# Reading a Nanobody Interface, One Mutation at a Time

The target is a polymer-forming cytoskeletal protein from Planctomycetia, and the binder is a nanobody. Residues are numbered sequentially along each chain.

Target: MVLTCPRCYQRVRVEDVVVDQELYTPRIETCGRVVIRRRGRVVADTVRAAMGVEVLGKMEARSVAAPNVYIGPGAAWTGDCSAHRIVVETGANIFGGRFRIEPAEQAGGG

Starting binder: DVQLQESGGGLVQAGGSLRLSCAASGSISSLYSIGWWRQAPGKEREFVARIEDGVTKTLADSVKGRFTISIDSAENTLALQMNRLKPEDTAVYYCFAIASSFYWGQGTQVTVSS

Modelled complex:
């Protein structure tokens, strides 16, 4: 679901994106968080979330960017990740991807 | 890295058929997933079909009953058989694969004329 953001007037989701089933989409871009629940699965080219990404199910993407990324117990991950902070819990399954921790910058990034 | 190369695109009349192929640089059996997306002019890329773990097939509702996806293990290629083509199937068709990362091919044009 894609809407025009009422704050910045970009065509992005204005709310948290909560995935509790399979979601095939080329792009997830939201002013909120992306949350993949235990039964959720995302298959995408790019994922950007201004408030963070939390994965309890499956993330399959080429590129994920958020200020904070949490990969919980039992989660599955494939994809490159760029974030200021990344937490990978014991029992997470990382099948691939490069994880890049970006330092906090004066200009900030999304 | 997995390199993907599509072939088989072209021009066909509505109601006709085309067969797309995607060659992979590594063994297709080592991929978690391999399949097809497509992008019509002025639209975002959309999912078409995939095979997971070499066996589990998923097709988008818009192509079920018309398209068939398969792996040719001997040729190490993925195939998309497209039957009863409609003008709305006109798009660039991209092969994709999921393994250690998410990989795209360069695309092959399919044009369906009325």
């Amino acid at each position: 679901m894609v809407l025009t953001c009422p704050r910045c007037y970009q065509r992005v989701r204005v709310e948290d994106v909560v995935v509790d089933q399979e979601l095939y989409t080329p792009r997830i871009e939201t002013c909120g968080r992306v949350v993949i629940r235990r039964r959720g699965r995302v298959v995408a080219d790019t994922v950007r979330a201004a408030m963070g990404v939390e994965v309890l199910g499956k993330m399959e993407a080429r590129s994920v960017a958020a200020p904070n990324v949490y990969i919980g117990p039992g989660a599955a991950w494939t994809g490159d990740c760029s974030a200021h902070r990344i937490v990978v819990e014991t029992g997470a399954n990382i099948f691939g991807g490069r994880f890049r921790i970006e330092p906090a910058e004066q200009a900030g990034g999304g | 890295d997995v390199q993907l190369q599509e072939s088989g695109g072209g021009l066909v009349q509505a109601g006709g058929s085309l067969r797309l192929s995607c060659a992979a640089s590594g063994s297709i059996s080592s991929l978690y997933s391999i399949g097809w997306w497509r992008q019509a002019p002025g639209k975002e890329r959309e999912f078409v079909a995939r095979i997971e773990d070499g066996v589990t097939k998923t097709l988008a509702d818009s192509v079920k009953g018309r398209f068939t996806i398969s792996i040719d293990s001997a040729e190490n290629t993925l195939a998309l058989q497209m039957n009863r083509l409609k003008p709305e199937d006109t798009a660039v068709y991209y092969c994709f694969a999921i393994a250690s990362s998410f990989y795209w091919g360069q695309g092959t044009q399919v044009t369906v004329s009325s």

No laboratory measurements stand behind what follows: the structures and the binding effects alike are computational predictions.

## Step 1: I98->V and S101->T

True or false: the nanobody carrying I98->V and S101->T binds the target less tightly than the parent, here the starting design?

Prediction: True, it binds far less tightly, and the parent stays. Both residues sit in CDR3. In the parent, I98 packs on the target's E60 and T78, while S101 only grazes T78 and D80. The variant's complex is not modelled reliably, so its new contacts can't be read. Valine is smaller than isoleucine and may fill that spot less well, but the pair can't be split here.

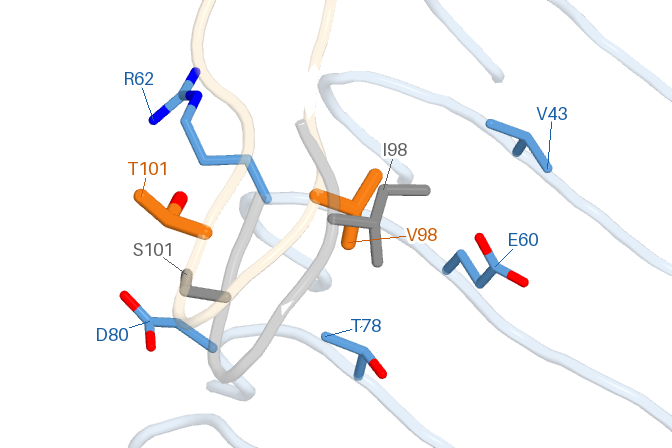
I98->V and S101->T in close-up, old side chains gray, new ones orange and target residues blue, including E60, T78 and D80. Throughout, dashed lines are the polar contacts of just the one model drawn; the text goes by what most predictions agree on, which may be fewer bonds.

## Step 2: S101->A and F102->R

Could S101->A together with F102->R boost the binder's affinity for the target?

Prediction: No, it likely reduces binding, and by a lot. The parent is unchanged. F102, in CDR3, packs on the target's V43, A44, A61 and R62; its neighbor S101 has only marginal contact. The model gives no dependable placement for the variant. A plausible reason is that arginine swaps an aromatic ring for a positive charge close to the target's own R62.

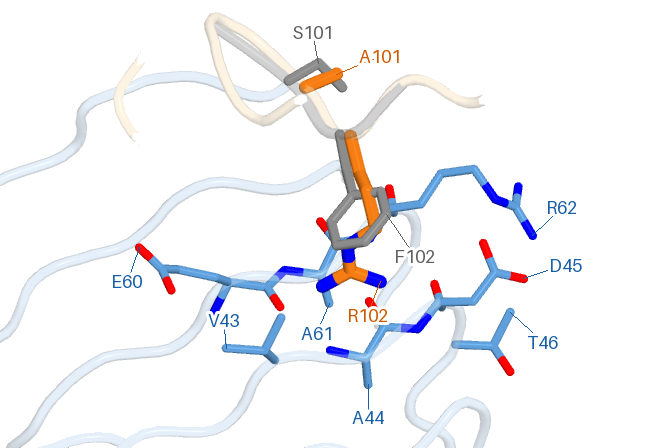
S101->A and F102->R laid onto the earlier design's pose, with target residues including V43, A44, A61 and R62.

## Step 3: Y32->R and E52->L

Would Y32->R plus E52->L disrupt binding to the target?

Prediction: No, it enhances binding, and both mutations are carried into a new parent. In CDR1, Y32 packs on the target's F95, and R32 still does. In CDR2, E52 has mixed company: a salt bridge with the target's R41, but a like charge nearby in E22. L52 gives up both and just brushes R41. Elsewhere, the binder's T58 now packs on the target's Y24. Losing a charge with one friend and one foe may cost little, though which mutation helps is not settled.

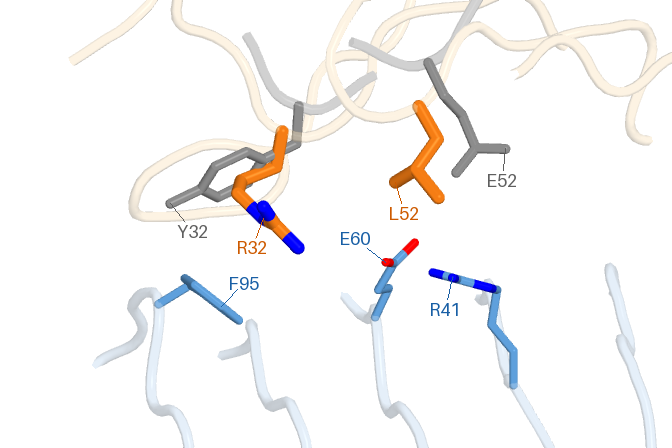
Y32->R and E52->L in close-up, with target residues R41, E60 and F95.

## Step 4: L52->E and F102->Y

True or false: putting glutamate back with L52->E, while making F102->Y, gives a weaker binder than the parent?

Prediction: True, it binds far less tightly, so L52 and F102 stay. In this parent, F102 packs on the target's E60, A61 and R62, and L52 has only a light touch on R41. No reliable arrangement emerges for the variant. Tyrosine keeps the ring but adds a polar hydroxyl, which may not suit a spot where phenylalanine is packed; the return of E52 could also contribute.

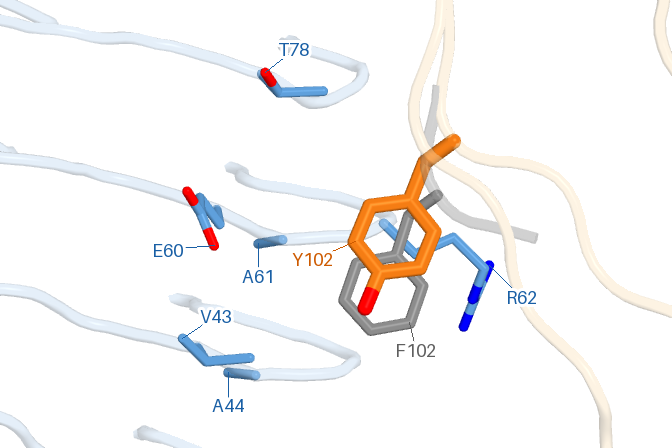
F102->Y in close-up, with target residues including V43, E60, A61 and R62.

## Step 5: R32->K and L52->E

Could R32->K combined with L52->E lift the binder's affinity for the target?

Prediction: No, binding likely stays level, and the parent is kept. E52 regains its salt bridge with the target's R41, and with it the unfavorable closeness to E22. K32 makes only slight contact with T78 and F95, where R32 packs on F95, and T58 no longer packs on Y24. The sensible inference is that gains and losses roughly cancel.

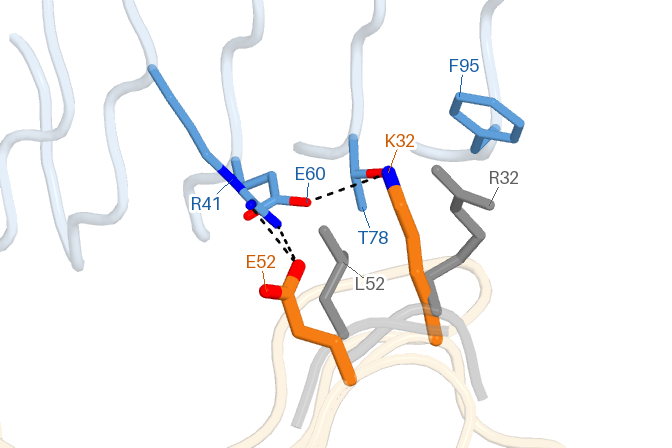
R32->K and L52->E in close-up, with target residues R41, E60, T78 and F95.

## Step 6: R32->Y and L52->F

Would R32->Y with L52->F disrupt binding to the target?

Prediction: Yes, binding is badly disrupted, and R32 and L52 remain. The starting design had tyrosine at 32, packed on the target's F95, so that residue is not foreign to the site. What is new is the bulky aromatic ring at 52, where leucine lightly meets R41. That ring may be too large, but with no trustworthy modelled complex this is only a suspicion.

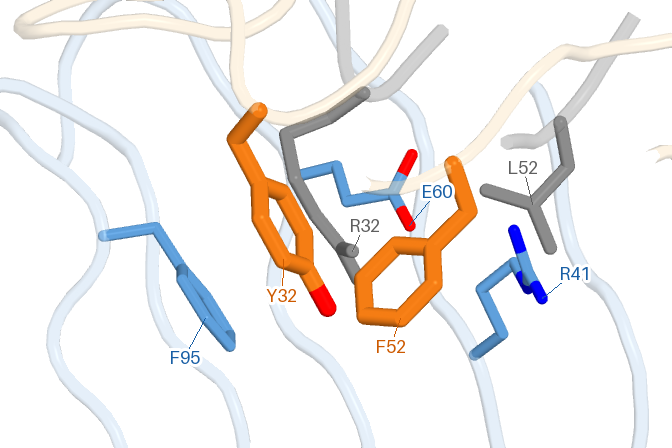
R32->Y and L52->F in close-up, with target residues R41, E60 and F95.

## Step 7: A99->V and S100->D

True or false: A99->V and S100->D together make the binder hold the target less tightly than the parent does?

Prediction: True, it binds less tightly, and the parent stands. Both positions are in CDR3. A99 lies at the edge of the target's T78 and F95, and V99 does the same. S100 is different: its backbone hydrogen-bonds to the backbone of the target's G97, and with D100 that bond is gone, leaving only loose contacts. Its loss may explain the drop, although A99->V is not tested alone.

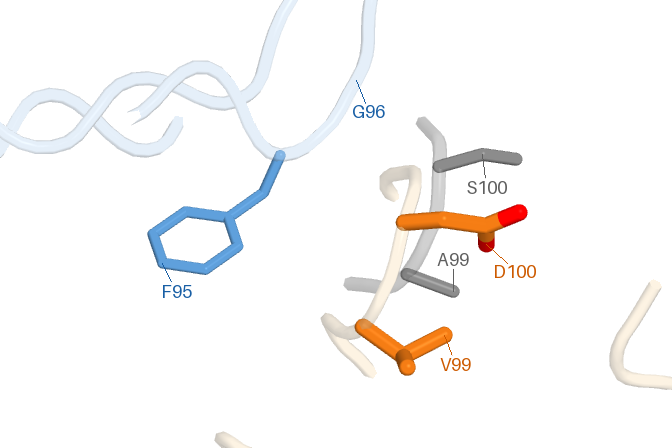
S100->D and A99->V in close-up, with target residues F95 and G96.

## Step 8: R32->I

Could R32->I on its own boost the binder's affinity for the target?

Prediction: No, it likely reduces binding, so R32 is retained. I32 still packs on the target's F95, and L52 even gains packing on R41. The contacts therefore don't show an obvious loss. One inference is that a positive charge is useful here, with the target's acidic E60 in the neighborhood, and isoleucine can't supply it.

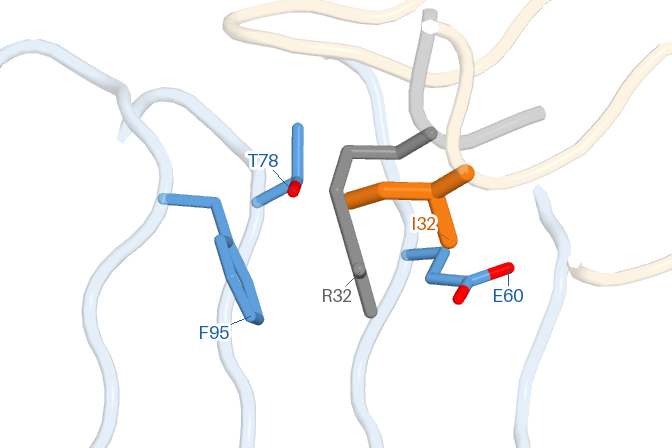
R32->I in close-up, with target residues E60, T78 and F95.

## Step 9: R32->K and S101->L

Would R32->K joined with S101->L disrupt binding to the target?

Prediction: Yes, binding is severely disrupted, and neither mutation is kept. K32 preserves the positive charge of R32. L101, by contrast, replaces a small polar residue that scarcely reaches the target's T78 with a larger, greasy one. Crowding at 101 is a reasonable suspect, but the model settles on no believable complex, so the contacts can't confirm it.

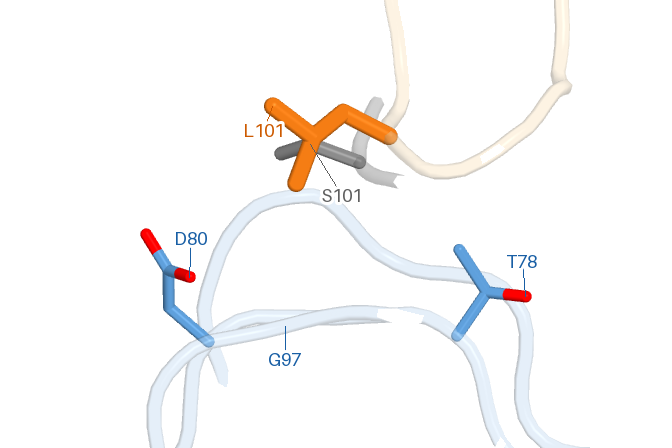
S101->L in close-up, with target residues T78, D80 and G97.

## Step 10: R32->F and S101->Q

True or false: with R32->F and S101->Q, the binder grips the target less tightly than the parent?

Prediction: True, it binds far less tightly, and the parent carries on. R32 packs on the target's F95, and an aromatic ring might be expected to do that too. But phenylalanine drops the positive charge, and glutamine is bulkier than serine at 101. Either change may hurt; without a dependable model of the complex, they can't be told apart.

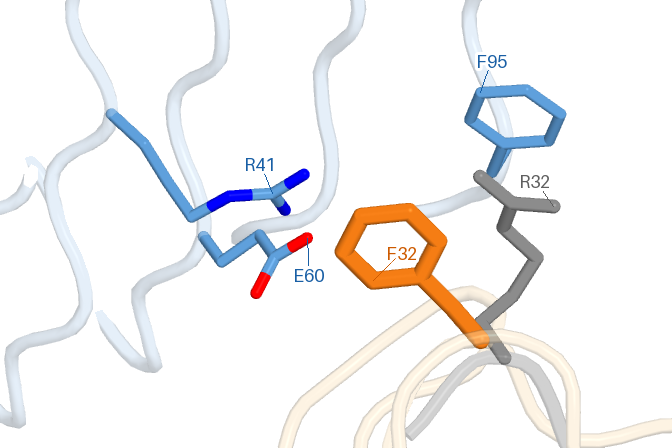
R32->F laid onto the earlier design's pose, with target residues R41, E60 and F95.

## Step 11: D53->N and A99->S

Could D53->N and A99->S together boost the binder's affinity for the target?

Prediction: Yes, it likely boosts binding, and both mutations enter the new parent. Neither explains itself by direct contact: residue 53, in CDR2, has no steady target contact before or after, and residue 99 stays at the margin of T78 and F95. The visible changes are elsewhere: R32 now forms a salt bridge with the target's E60, and L52 packs on R41. Removing the negative charge of D53 might help indirectly, but the contacts don't prove it.

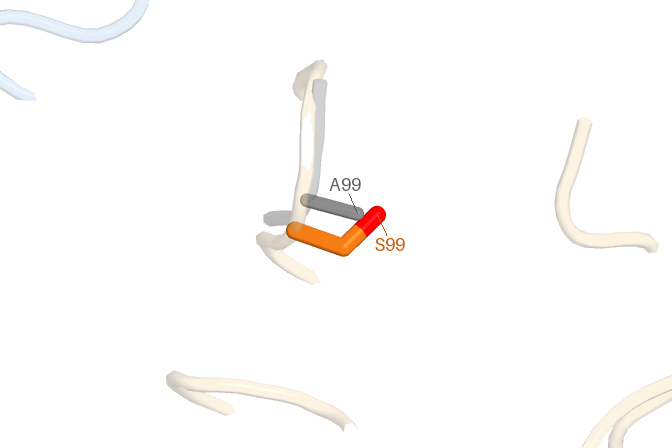
A99->S in close-up, with no target residue close enough to be drawn.

## Step 12: R50->H and S100->T

Would R50->H with S100->T disrupt binding to the target?

Prediction: Yes, binding is strongly disrupted, and the parent is unchanged. R50, in CDR2, is busy: a salt bridge with the target's E22, a hydrogen bond to Y24 and packing on it, all despite R41's like charge nearby. Histidine is shorter and usually less charged, so it may not sustain those roles. S100->T could also matter, and no solid modelled complex separates them.

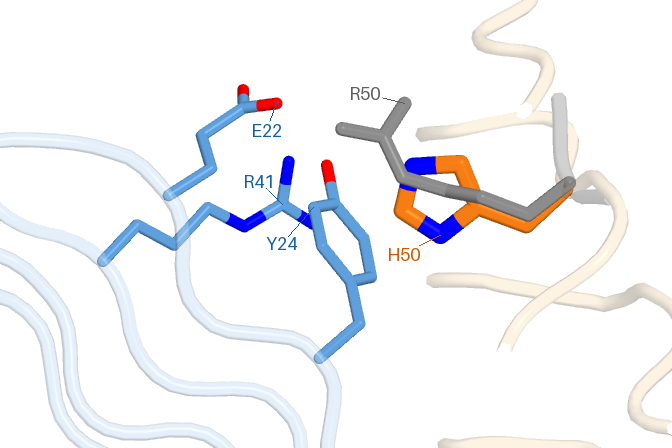
R50->H in close-up, with target residues E22, Y24 and R41.

## Step 13: R50->K and F102->R

True or false: R50->K plus F102->R leaves the binder weaker on the target than the parent?

Prediction: True, it binds far less tightly, so R50 and F102 stay. Lysine keeps the charge at 50. At 102, however, arginine replaces a ring that packs on the target's A44, E60, A61 and R62. Placing a charge among those packed contacts is the likelier trouble, by inference; the variant has no reliable pose to check.

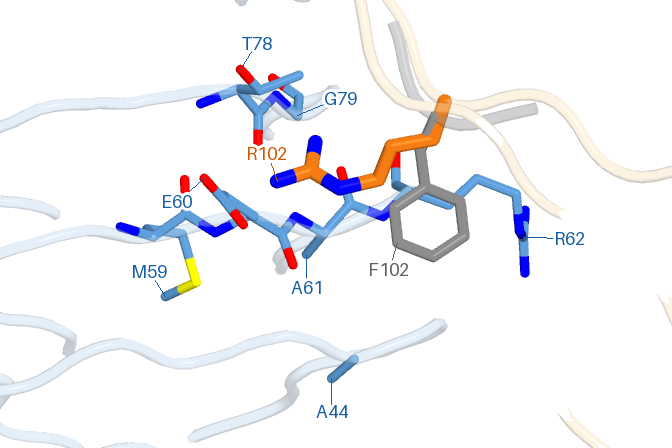
F102->R laid onto the earlier design's pose, with target residues including A44, E60, A61 and R62.

## Step 14: I98->V

Could I98->V, now alone, boost the binder's affinity for the target?

Prediction: No, it likely reduces binding, and I98 is kept. V98 packs on the same two target residues as I98, E60 and T78. The list of contacts doesn't reveal the difference, but valine is smaller, so it may simply fill the space less fully.

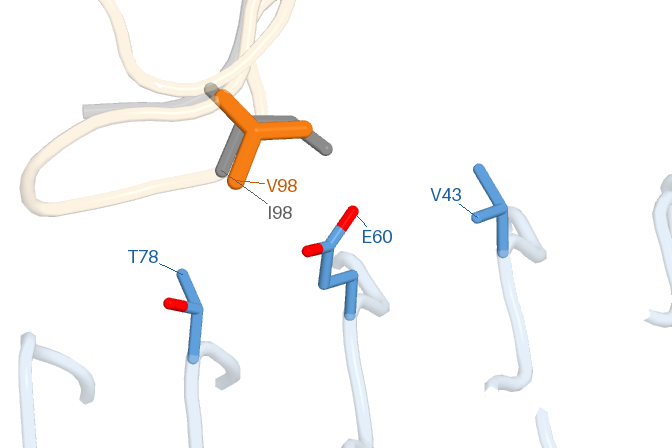
I98->V in close-up, with target residues V43, E60 and T78.

## Step 15: S101->G

Would S101->G disrupt binding to the target?

Prediction: No, it enhances binding, and G101 joins the new parent. Residue 101 only skims the target's T78 both before and after. R50 even loses its packing on Y24, so the contacts don't account for the gain. Glycine has no side chain beyond a hydrogen, and it may let the CDR3 loop settle more easily.

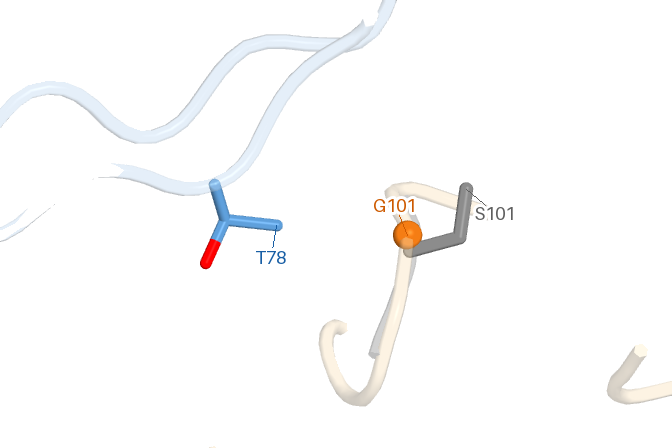
S101->G in close-up, with target residue T78.

## Step 16: R50->S and F102->M

True or false: R50->S together with F102->M yields a looser binder than the parent?

Prediction: True, it binds far less tightly, and the parent holds. Serine can't replace R50's positive charge beside the target's E22. Methionine is greasy like phenylalanine but lacks the ring that packs on V43, A44, E60, A61 and R62. Both losses may count, and the modelled complex is too uncertain to divide the blame.

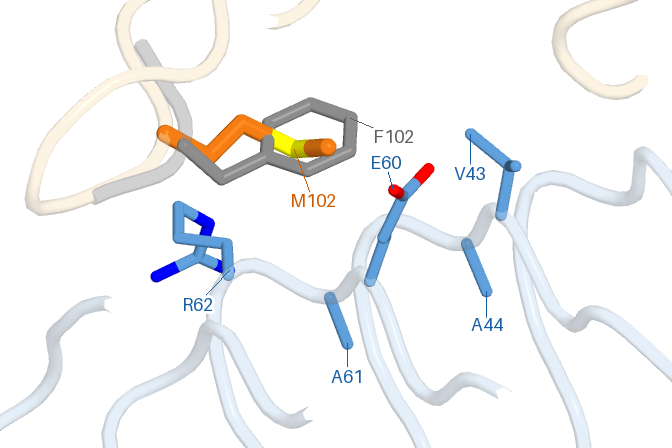
F102->M laid onto the earlier design's pose, with target residues V43, A44, E60, A61 and R62.

## Step 17: F102->E

Could F102->E, a single mutation, boost the binder's affinity for the target?

Prediction: No, it likely reduces binding drastically, and F102 remains. This time nothing else changes, so the effect belongs to position 102. Glutamate trades a greasy ring for a negative charge; R62 might welcome it, but E60 is also close, and the lost packing probably outweighs any benefit.

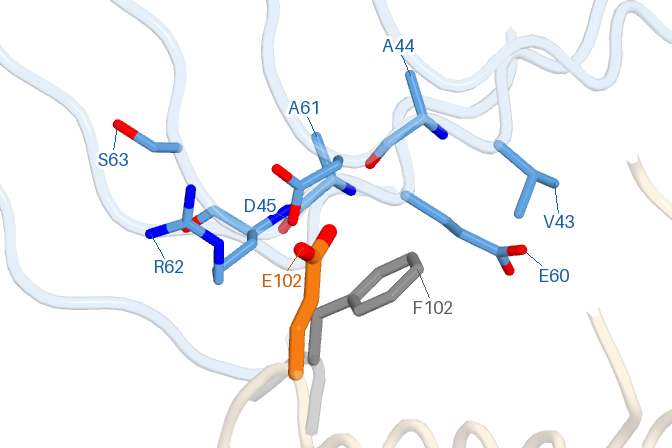
F102->E laid onto the earlier design's pose, with target residues including V43, E60, A61 and R62.

## Step 18: F96->L and G101->F

Would F96->L with G101->F disrupt binding to the target?

Prediction: Yes, binding is heavily disrupted, and the parent keeps F96 and G101. The binder's F96 has only slight contact with the target's V43. G101 is tiny and lies beside T78, so a large ring there may crowd the loop. Since no credible complex is modelled, F96->L can't be cleared.

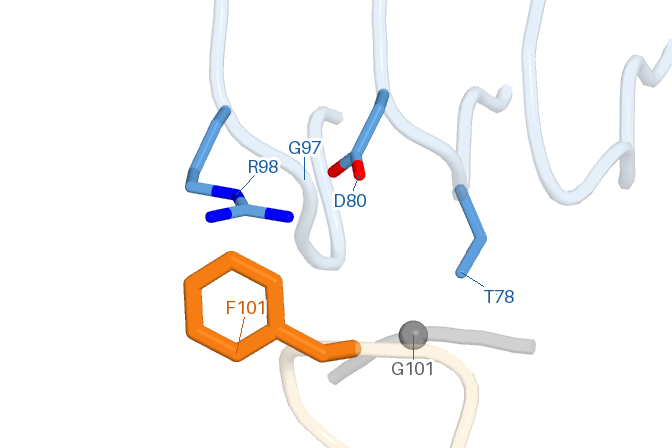
G101->F in close-up, with target residues T78, D80, G97 and R98.

## Step 19: I98->L

True or false: I98->L makes the binder less tight on the target than the parent?

Prediction: True, it binds far less tightly, and I98 stays. L98 still packs on the target's E60 and T78. Leucine has the same number of atoms as isoleucine but branches differently, so shape, not greasiness, may be what matters.

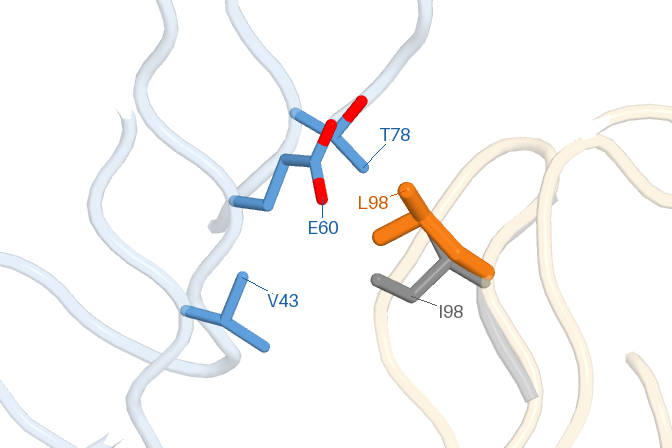
I98->L in close-up, with target residues V43, E60 and T78.

## The design that stands

The overall best is the parent formed at S101->G. It carries Y32->R, E52->L, D53->N, A99->S and S101->G, and is predicted to bind far better than the starting design, with moderate confidence in its modelled interface.

Final binder: DVQLQESGGGLVQAGGSLRLSCAASGSISSLRSIGWWRQAPGKEREFVARILNGVTKTLADSVKGRFTISIDSAENTLALQMNRLKPEDTAVYYCFAISSGFYWGQGTQVTVSS

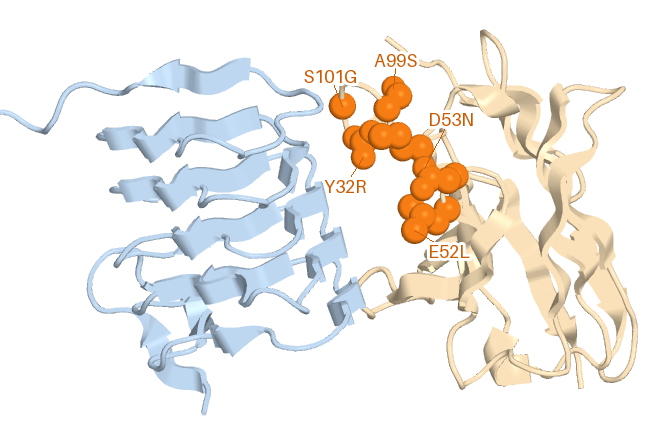
The whole final complex, target pale blue and binder pale orange, with the side chains that differ from the start shown as orange spheres.

## What this target wants from a binder

The predictions favor a greasy, well-shaped CDR3 core. Keep phenylalanine at 102, against the target's V43, A44, E60, A61 and R62: glutamate fails there alone, and arginine, tyrosine and methionine fail in company. Keep isoleucine at 98, against E60 and T78, since valine and leucine each do worse alone.

Around that core, they favor positive charge facing the target's acidic residues. Arginine at 32 can reach E60 and beats isoleucine; lysine there remains unresolved. Arginine at 50 pairs with E22 and bonds to Y24, though its replacements were only tried alongside other mutations.

At 101, favor glycine and be wary of bulk, a caution drawn from paired mutations. At 100, serine's backbone bond to G97 seems worth protecting, again with that doubt. Leucine at 52, asparagine at 53 and serine at 99 arrived in successful pairs, so their separate value is open.

Finally, the framework offers steady support: W37 packs on Y24, T25, P26 and V43, F47 packs on Y24, and W104 packs on and hydrogen-bonds to D45. None of these three was varied, so leaving them alone is the cautious choice.